A lone tryptophan, the only one in the target's sequence, lay in a long loop beside a helix rich in small side chains. That loop and helix formed much of the site chosen on a LAGLIDADG family homing endonuclease from Heyndrickxia coagulans, possibly just one domain of the protein. Facing them was a helical minibinder of 94 residues.

The target: MLAYDENYFENIDTANKAYIVGYITGDGTISDRKKSKRLTLTLAEEDKQLLLDIAKELNVVESVRFRKKNALNEQNKYSLPISSTKMCNDLMTLGIVPRKTGKEKWIHFDRLELQ

The starting binder: QDLGDYFEDKDAMIKVVDNFSLVFDDETINQLKTQVRNINSLKYAAEMLKYFLKRRMRGYKEKVDKEEEYEKLKKALKNKNYKKAAIAFVRIVQ

A model of the two together, with the target as the first chain:
Amino acid sequence: MLAYDENYFENIDTANKAYIVGYITGDGTISDRKKSKRLTLTLAEEDKQLLLDIAKELNVVESVRFRKKNALNEQNKYSLPISSTKMCNDLMTLGIVPRKTGKEKWIHFDRLELQ
Amino acid sequence: QDLGDYFEDKDAMIKVVDNFSLVFDDETINQLKTQVRNINSLKYAAEMLKYFLKRRMRGYKEKVDKEEEYEKLKKALKNKNYKKAAIAFVRIVQ
């Protein structure tokens, strides 16, 4: 069993931690389990190396899973599930909300008064 | 360039994040503001914002001169025009 640092997100004091928090905020999900919390980060196949780099930094590379697409217009995905209540609680203190799926308003900035 | 260096303090950065409401809903904005408050370094808070935007706005592409957008960011923050600062920030990181 490989040890991983459940305290990784206690203090965002390195560039790598900042990058990973940004990716988790954009694409991550926190879910409640009966006895724990789980962080899941799911990225499209084109971002496989990014997910592997994150998994390596967190020392959880063996947890990365391939997820085959369900339809022709979808991409295959890679998923990184991490079960750690401590890690998830620290991320929630940073404001990451469980099970949130954001809806973006695609405003074309060149059509706004920007000056 | 280190985007954190353009911000005088966390309050300025939080006001810029408030203007990301042009794109994101209130819940997302509150999440980002909490992150900026709880990340001690302006440098690392700005890096977090950069990579969040890269992920959530990767379908947004605009031809820009990034050097020009950095100058716009600098001027907007000096003038406390946080809407213009937010737009420049997004154009830089896309």
């Amino acid at each position: 069993m490989l040890a991983y640092d459940e305290n990784y997100f206690e203090n965002i004091d390195t560039a790598n931690k900042a990058y990973i928090v940004g990716y988790i905020t954009g694409d991550g999900t926190i879910s409640d389990r009966k006895k724990s919390k789980r962080l899941t980060l799911t990225l499209a196949e084109e971002d496989k190396q990014l997910l592997l780099d994150i998994a390596k930094e967190l020392n959880v590379v063996e947890s990365v899973r391939f997820r085959k697409k369900n339809a022709l217009n979808e991409q295959n995905k890679y998923s990184l599930p991490i079960s750690s209540t401590k890690m998830c609680n620290d991320l929630m203190t940073l404001g990451i909300v469980p099970r949130k799926t954001g809806k973006e308003k695609w405003i074309h900035f060149d059509r706004l008064e920007l000056q | 360039q280190d985007l954190g260096d353009y911000f005088e303090d966390k309050d300025a950065m939080i006001k810029v994040v408030d203007n990301f409401s042009l794109v994101f809903d209130d819940e997302t904005i509150n999440q980002l503001k909490t992150q900026v408050r709880n990340i001690n370094s302006l440098k690392y808070a700005a890096e977090m914002l950069k990579y969040f935007l890269k992920r959530r706005m990767r379908g947004y592409k605009e031809k820009v001169d990034k050097e020009e957008e950095y100058e716009k960011l600098k001027k907007a923050l000096k003038n406390k025009n946080y809407k213009k600062a937010a737009i420049a920030f997004v154009r830089i990181v896309q």

Every structure and binding verdict here came from computation, and none was measured. A script made substitutions in the best binder so far, the incumbent, and they were carried forward only if the new design displaced it.

The first design was V23G+R56Q. The binder's Val23, in a loop, had rested on the target's Glu104 and Phe109 and made a backbone hydrogen bond to Lys105, while Arg56, in helix 3, had touched target Gly26 and formed a salt bridge with Glu104. Predicted affinity was higher, and this became the incumbent. Both new residues merely grazed the target, but the binder's Arg58 gained salt bridges to target Glu46 and Asp47. The binder may have settled differently, though the contacts did not clearly explain the gain.

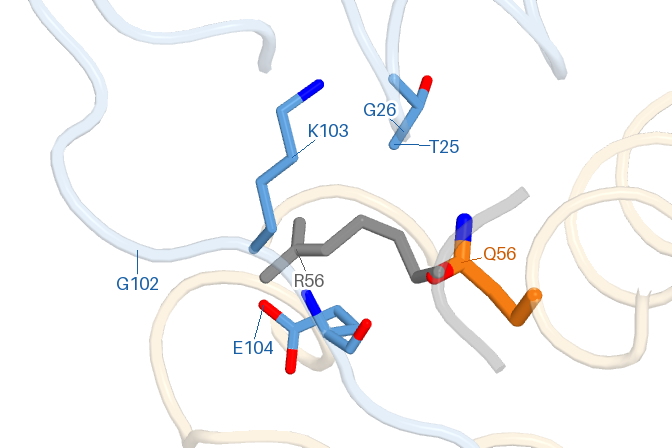
R56Q near target Gly26 and Glu104, with the old side chain gray, the new one orange and target residues blue. Only one of the repeated predictions is pictured each time, with dashes for its possible hydrogen bonds; the text goes by what most predictions agree on, which may be fewer bonds.

F52H changed a helix 3 phenylalanine that had lain across the target's Gly22, Thr25 and Gly26. The design was expected to be a much weaker binder. Histidine hydrogen-bonded to the Gly22 backbone and still touched Thr25, but lost Gly26. Glycines leave a flat patch on a helix, which probably suited a broad nonpolar ring better than a smaller, polar one.

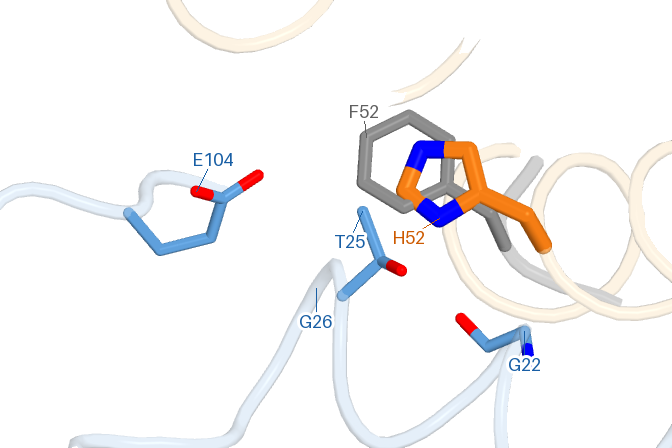
F52H beside target Gly22, Thr25 and Gly26.

Next came F24R+T28H. The binder's loop residue Phe24 had only brushed target Lys105, and Thr28, in helix 2, had no steady partner. Predicted affinity hardly moved. Arg24 skimmed the target's Glu104 and His108, and His28 hydrogen-bonded to the backbone of its Thr25, apparently to little net benefit.

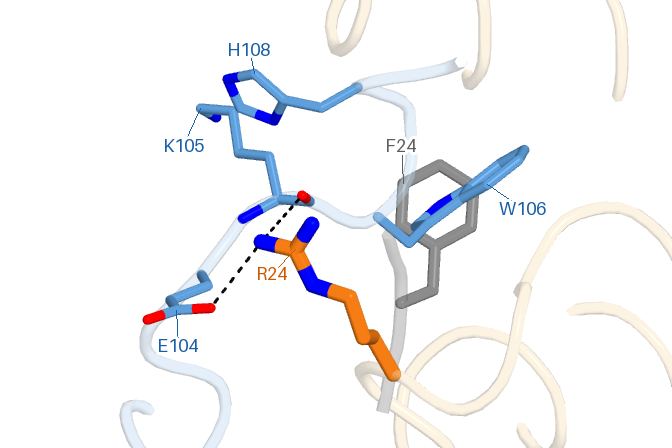
F24R near target Glu104 and His108, with the old binder overlaid on the new pose.

Q35L replaced a helix 2 glutamine that had hydrogen-bonded to target Thr25, leaned on Leu94 and bonded to it backbone to backbone. The result was expected to be a stronger binder and took over as incumbent. Leucine nestled against the target's Thr25, Leu94, Gly95 and Ile96, and the binder's Asn38 gained a hydrogen bond to the Leu94 backbone. Filling this largely nonpolar hollow seemed to be worth more than glutamine's hydrogen bonds.

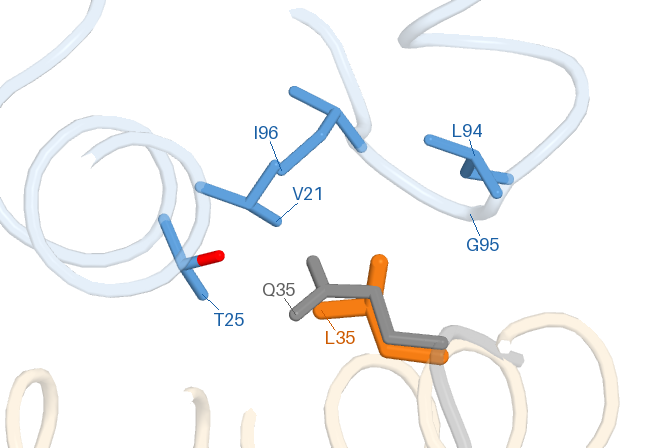
Q35L among target Thr25, Leu94, Gly95 and Ile96.

In R55K+Y60L, the outgoing Arg55 of helix 3 had lain on target Tyr23 with salt bridges to Asp27 and Asp47, and the loop residue Tyr60 had touched target Phe109. The design was expected to bind about as well as the incumbent. Lysine gave up Asp47 but kept Tyr23 and the Asp27 bridge, and leucine still reached Phe109. A long, positive side chain at position 55 appeared to preserve what mattered.

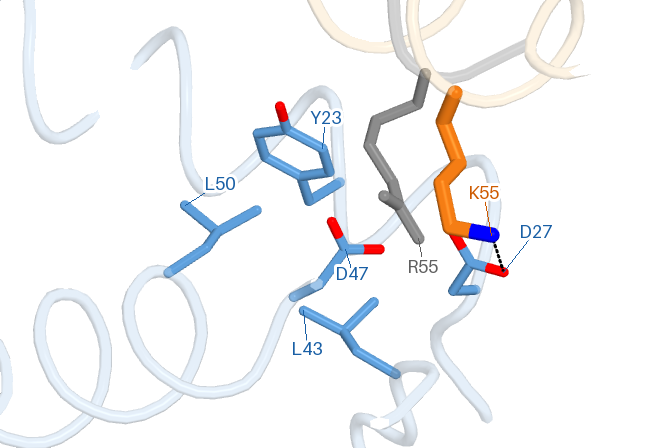
R55K with target Tyr23, Asp27 and Asp47.

L35N exchanged the leucine seated among the target's Thr25, Leu94, Gly95 and Ile96. Predicted affinity was far lower. Asparagine restored the hydrogen bonds that glutamine had made to Thr25 and Leu94, but the close nonpolar fit was gone. A short polar side chain probably left the hollow underfilled.

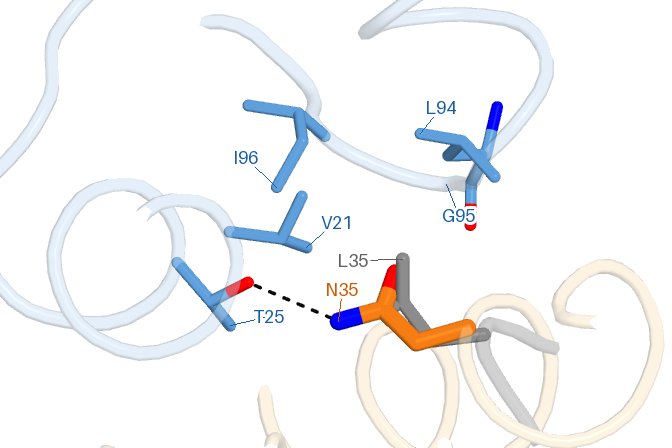
L35N against target Thr25, Leu94 and Ile96.

L22F+R58E altered two loop positions: Leu22 had grazed target Ile107 and His108, and Arg58 had paired with target Asp47. Predicted affinity stayed level. Phe22 settled on the target's Phe109 and Leu112, while Glu58 sat near the like charges of its Glu46 and Asp47. Either a gain offset a loss, or neither position mattered much.

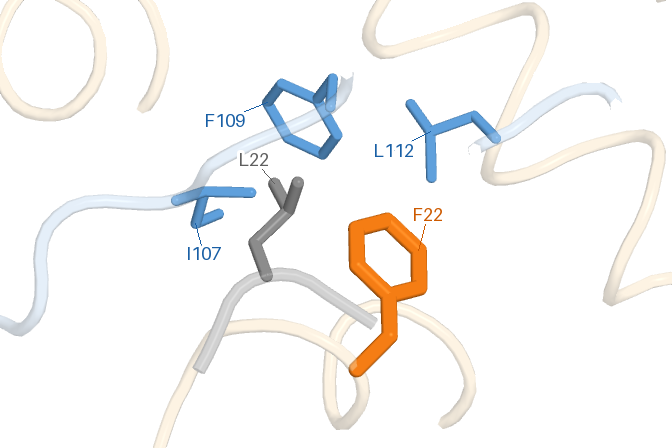
L22F near target Phe109 and Leu112, with the old binder overlaid on the new pose.

Then came N38Y+Y60H. Asn38, in helix 2, had touched target Leu94 and hydrogen-bonded to the backbone there and at Thr93, while Tyr60 had rested on target Phe109. A much weaker binder was predicted. Both new rings made only glancing contact. Losing asparagine's hydrogen bonds was a plausible cause, though the two substitutions could not be separated.

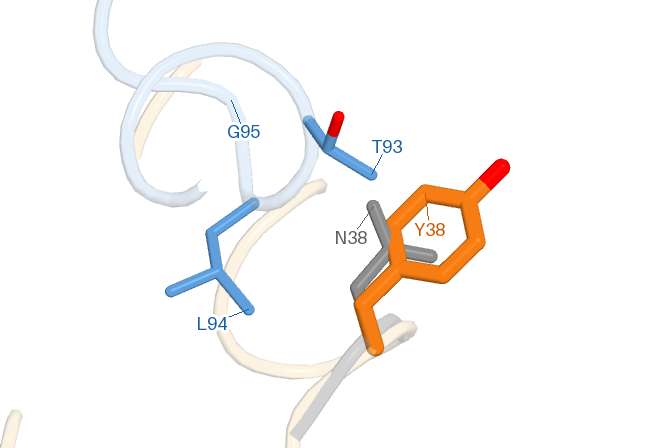
N38Y beside target Thr93 and Leu94.

L22M+L32E swapped two lightly engaged leucines, Leu22 near target Ile107 and His108, and Leu32, in helix 2, near target Thr25. Predicted affinity was lower. Met22 found no steady partner. Glu32 pressed against Thr25 and hydrogen-bonded to it, while the binder's Phe52 came away from target Gly22 and Gly26. A charge in that spot may have disturbed the neighboring ring.

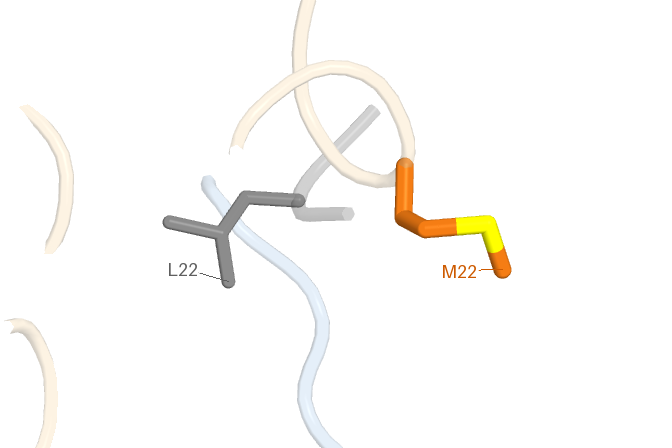
L22M, with the old binder overlaid on the new pose and no target residue near enough to draw.

Before Q31D+I39Y, Gln31 of helix 2 had lain against target Thr25, Ile96 and Val97, hydrogen-bonding to the Val97 backbone, and the loop residue Ile39 had touched target Ile12. This design was expected to bind far more weakly. Asp31 traded those contacts for a salt bridge with target Arg99, while Tyr39 kept Ile12 and added Ala18. The new ion pair was probably a poor exchange for glutamine's fit, although the bulky tyrosine may have shared the blame.

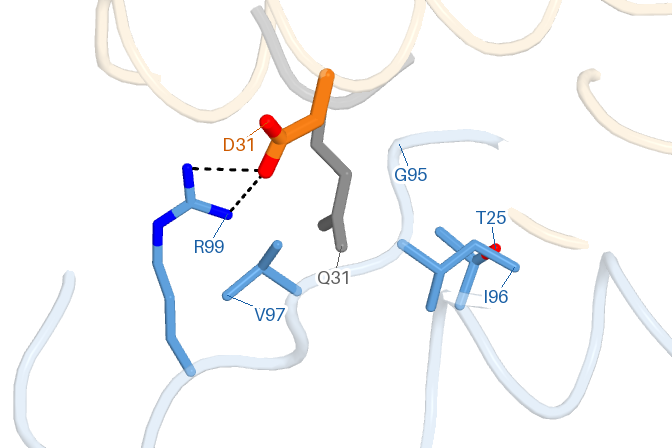
Q31D near target Ile96, Val97 and Arg99.

L32F+R55H followed. Leu32 had skimmed target Thr25, and Arg55 had rested on Tyr23 while bridging to the target's Asp27 and Asp47. Predicted affinity dropped steeply. Phe32 leaned on Thr25, and His55 kept Tyr23 and hydrogen-bonded to Asp27, but no salt bridge survived. Histidine is short and mostly neutral, so the earlier tolerance of lysine pointed to a need for positive charge, though Phe32 could also have been costly.

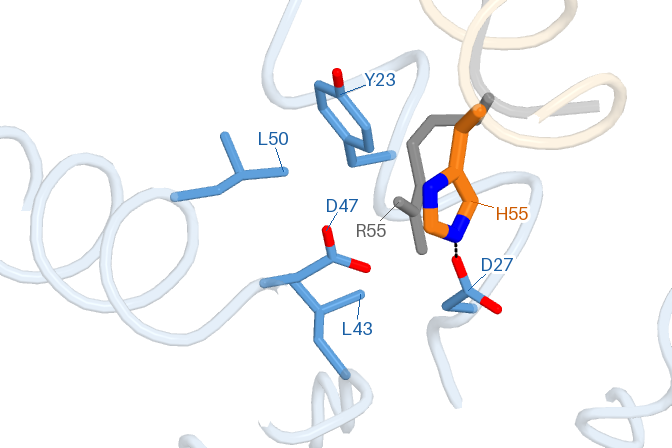
R55H with target Tyr23, Asp27 and Asp47.

E47I+Y60N replaced Glu47 of helix 3, which had scarcely reached target Ala18, and Tyr60, which had lain on target Phe109. Predicted affinity was higher, making this the new incumbent. Ile47 covered the target's Ala15, Ala18 and Tyr19, and the binder's Tyr44 gained a hydrogen bond to the backbone of target Asp13. Asn60 only brushed Phe109. Matching a nonpolar side chain to a nonpolar helix face was the likeliest reason, but neither substitution was tried alone.

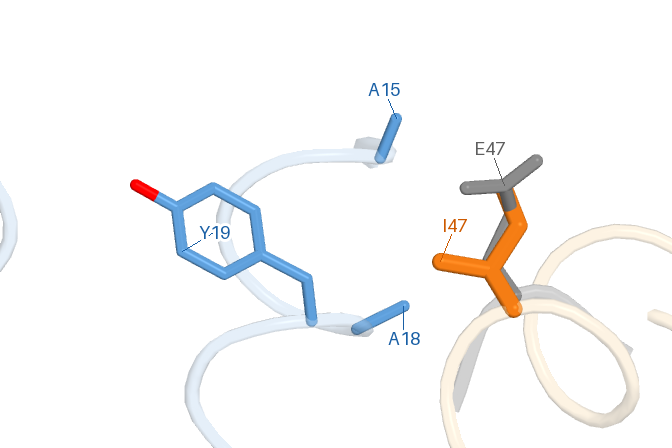
E47I facing target Ala15, Ala18 and Tyr19.

K83R+I87M moved to helix 5, where Lys83 had touched target Gln115 and hydrogen-bonded to its backbone, and Ile87 had grazed target Leu112 and Glu113. The expected binding strength was much the same. Arg83 had no lasting contact and Met87 only faint ones, suggesting that this edge contributed little.

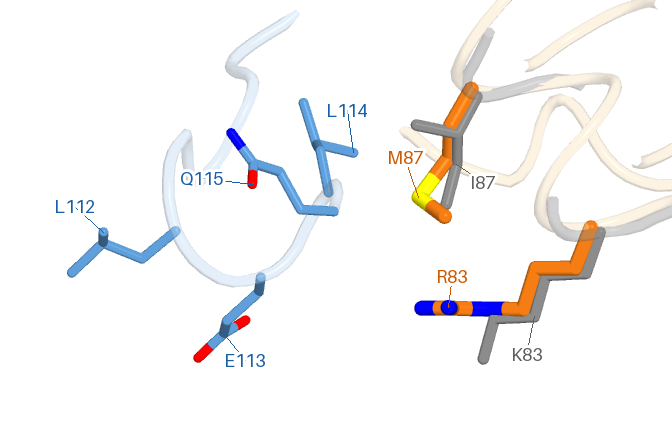
K83R+I87M near target Leu112, Glu113, Leu114 and Gln115.

R58K changed the loop arginine that had formed salt bridges with the target's Glu46 and Asp47. Predicted affinity was essentially unchanged. Lysine kept both bridges, as its matching charge would suggest.

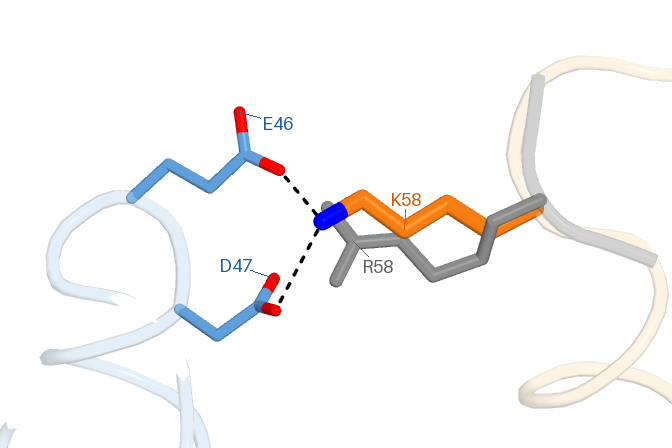
R58K with target Glu46 and Asp47.

In L22H+N38V, the departing Leu22 had touched target Arg111, and Asn38 had held the backbone of target Thr93 and Leu94. The design was expected to be a weaker binder. His22 barely reached target Leu112, and Val38 stayed against Leu94 but had no polar group to offer its backbone. A second setback involving Asn38 strengthened the case for its hydrogen bonds, again without isolating them.

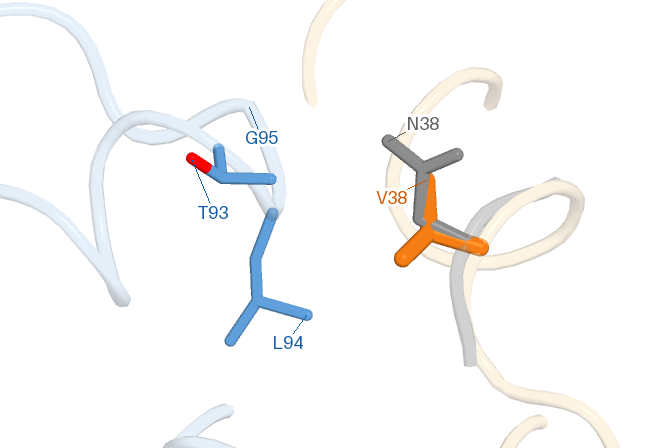
N38V beside target Thr93 and Leu94.

F24Y+R58Y put tyrosines in place of Phe24, which had rested on target Ile107, and Arg58, the partner of target Glu46 and Asp47. No real change in affinity was predicted. Tyr24 lay against the target's Lys105 and Tyr58 against its Ile107. The lost salt bridges seemed dispensable, perhaps because water competes well for charges on a loop.

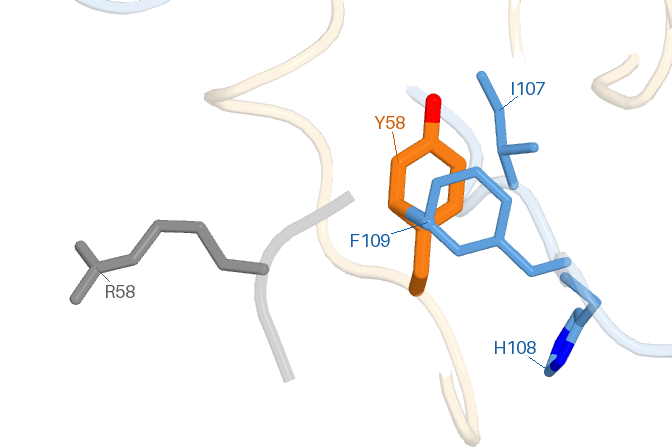
R58Y near target Ile107, with the old binder overlaid on the new pose.

L35F+L53M took Leu35 from its seat among target Thr25, Leu94, Gly95 and Ile96, along with Leu53 of helix 3, which had grazed target Ile107. Predicted affinity was much lower. Phe35 kept leucine's partners and added target Val21, and Met53 settled on Ile107, while the binder's Met57 lost Ile107 and Phe109. The ring may have been too large, or Met53 may have displaced Met57, but the contacts did not settle it.

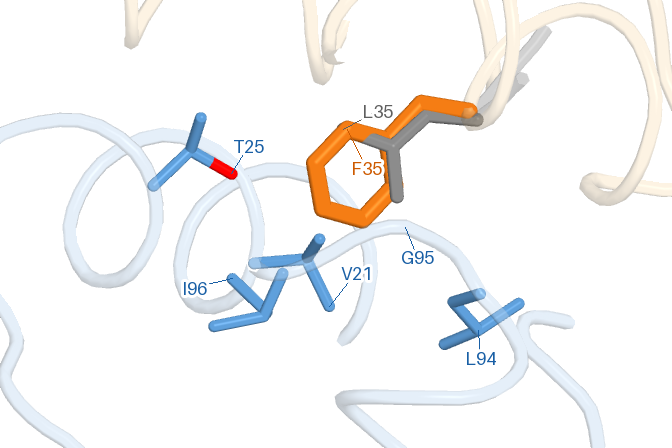
L35F among target Val21, Thr25, Leu94 and Ile96.

L22M+R58A revisited Leu22, which had leaned on target Arg111, and Arg58, with its bridges to target Glu46 and Asp47. The design was expected to bind on a par with the incumbent. Met22 touched target Leu112, and Ala58 touched the tryptophan, target Trp106. Position 58 again appeared not to need a charge, and the tolerance of Met22 made Glu32 the likelier culprit in L22M+L32E.

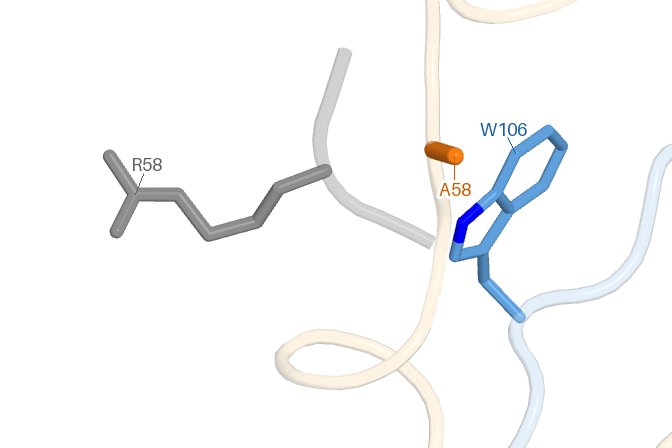
R58A near target Trp106, with the old binder overlaid on the new pose.

K83M removed the helix 5 lysine that had touched and hydrogen-bonded to target Gln115. Predicted affinity held steady. Methionine made no consistent contact, so the bond to the target's terminal residue was probably worth little.

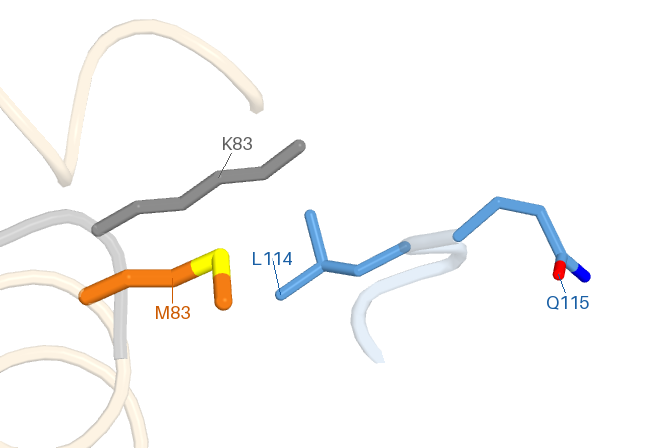
K83M near target Leu114 and Gln115.

The best design overall was the one produced by E47I+Y60N, carrying V23G+Q35L+E47I+R56Q+Y60N in all. It was expected to be a far stronger binder than the start, and its interface was predicted with confidence.

Its sequence: QDLGDYFEDKDAMIKVVDNFSLGFDDETINQLKTLVRNINSLKYAAIMLKYFLKRQMRGNKEKVDKEEEYEKLKKALKNKNYKKAAIAFVRIVQ

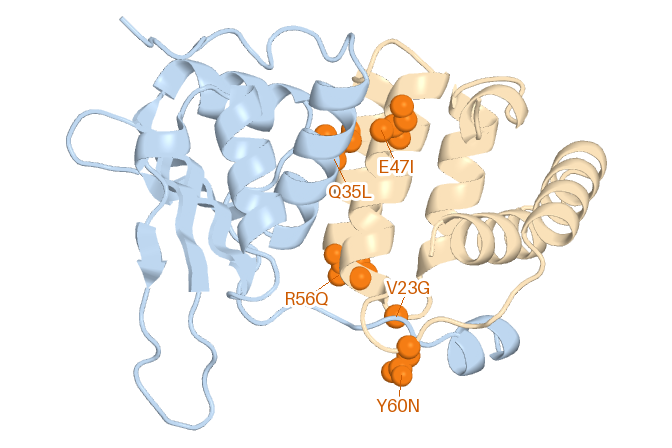
The final complex, with the target pale blue, the binder pale orange and side chains that differ from the start as orange spheres.

Against this target, the predictions favored well-fitted nonpolar side chains on binder helices 2 and 3. The clearest cases, each tested alone, were leucine at position 35, in the hollow formed by target Thr25, Leu94, Gly95 and Ile96, and phenylalanine at 52, over target Gly22 and Gly26. Isoleucine at 47, against target Ala15, Ala18 and Tyr19, probably belonged with them. The binder's Tyr44, Met48 and Tyr51 lined the same target helix but were never varied.

On evidence from paired substitutions, the predictions also favored binder Gln31 and Asn38, which hydrogen-bonded to the target's backbone from Thr93 to Val97, and arginine or lysine at 55, facing target Asp27. Binder positions 24, 58 and 83 accepted quite different side chains. The predictions argued against small polar residues at 35 or 52 and, less certainly, against an aromatic ring at 35, a charge or added bulk at 32, and giving up a close fit for a new hydrogen bond or salt bridge.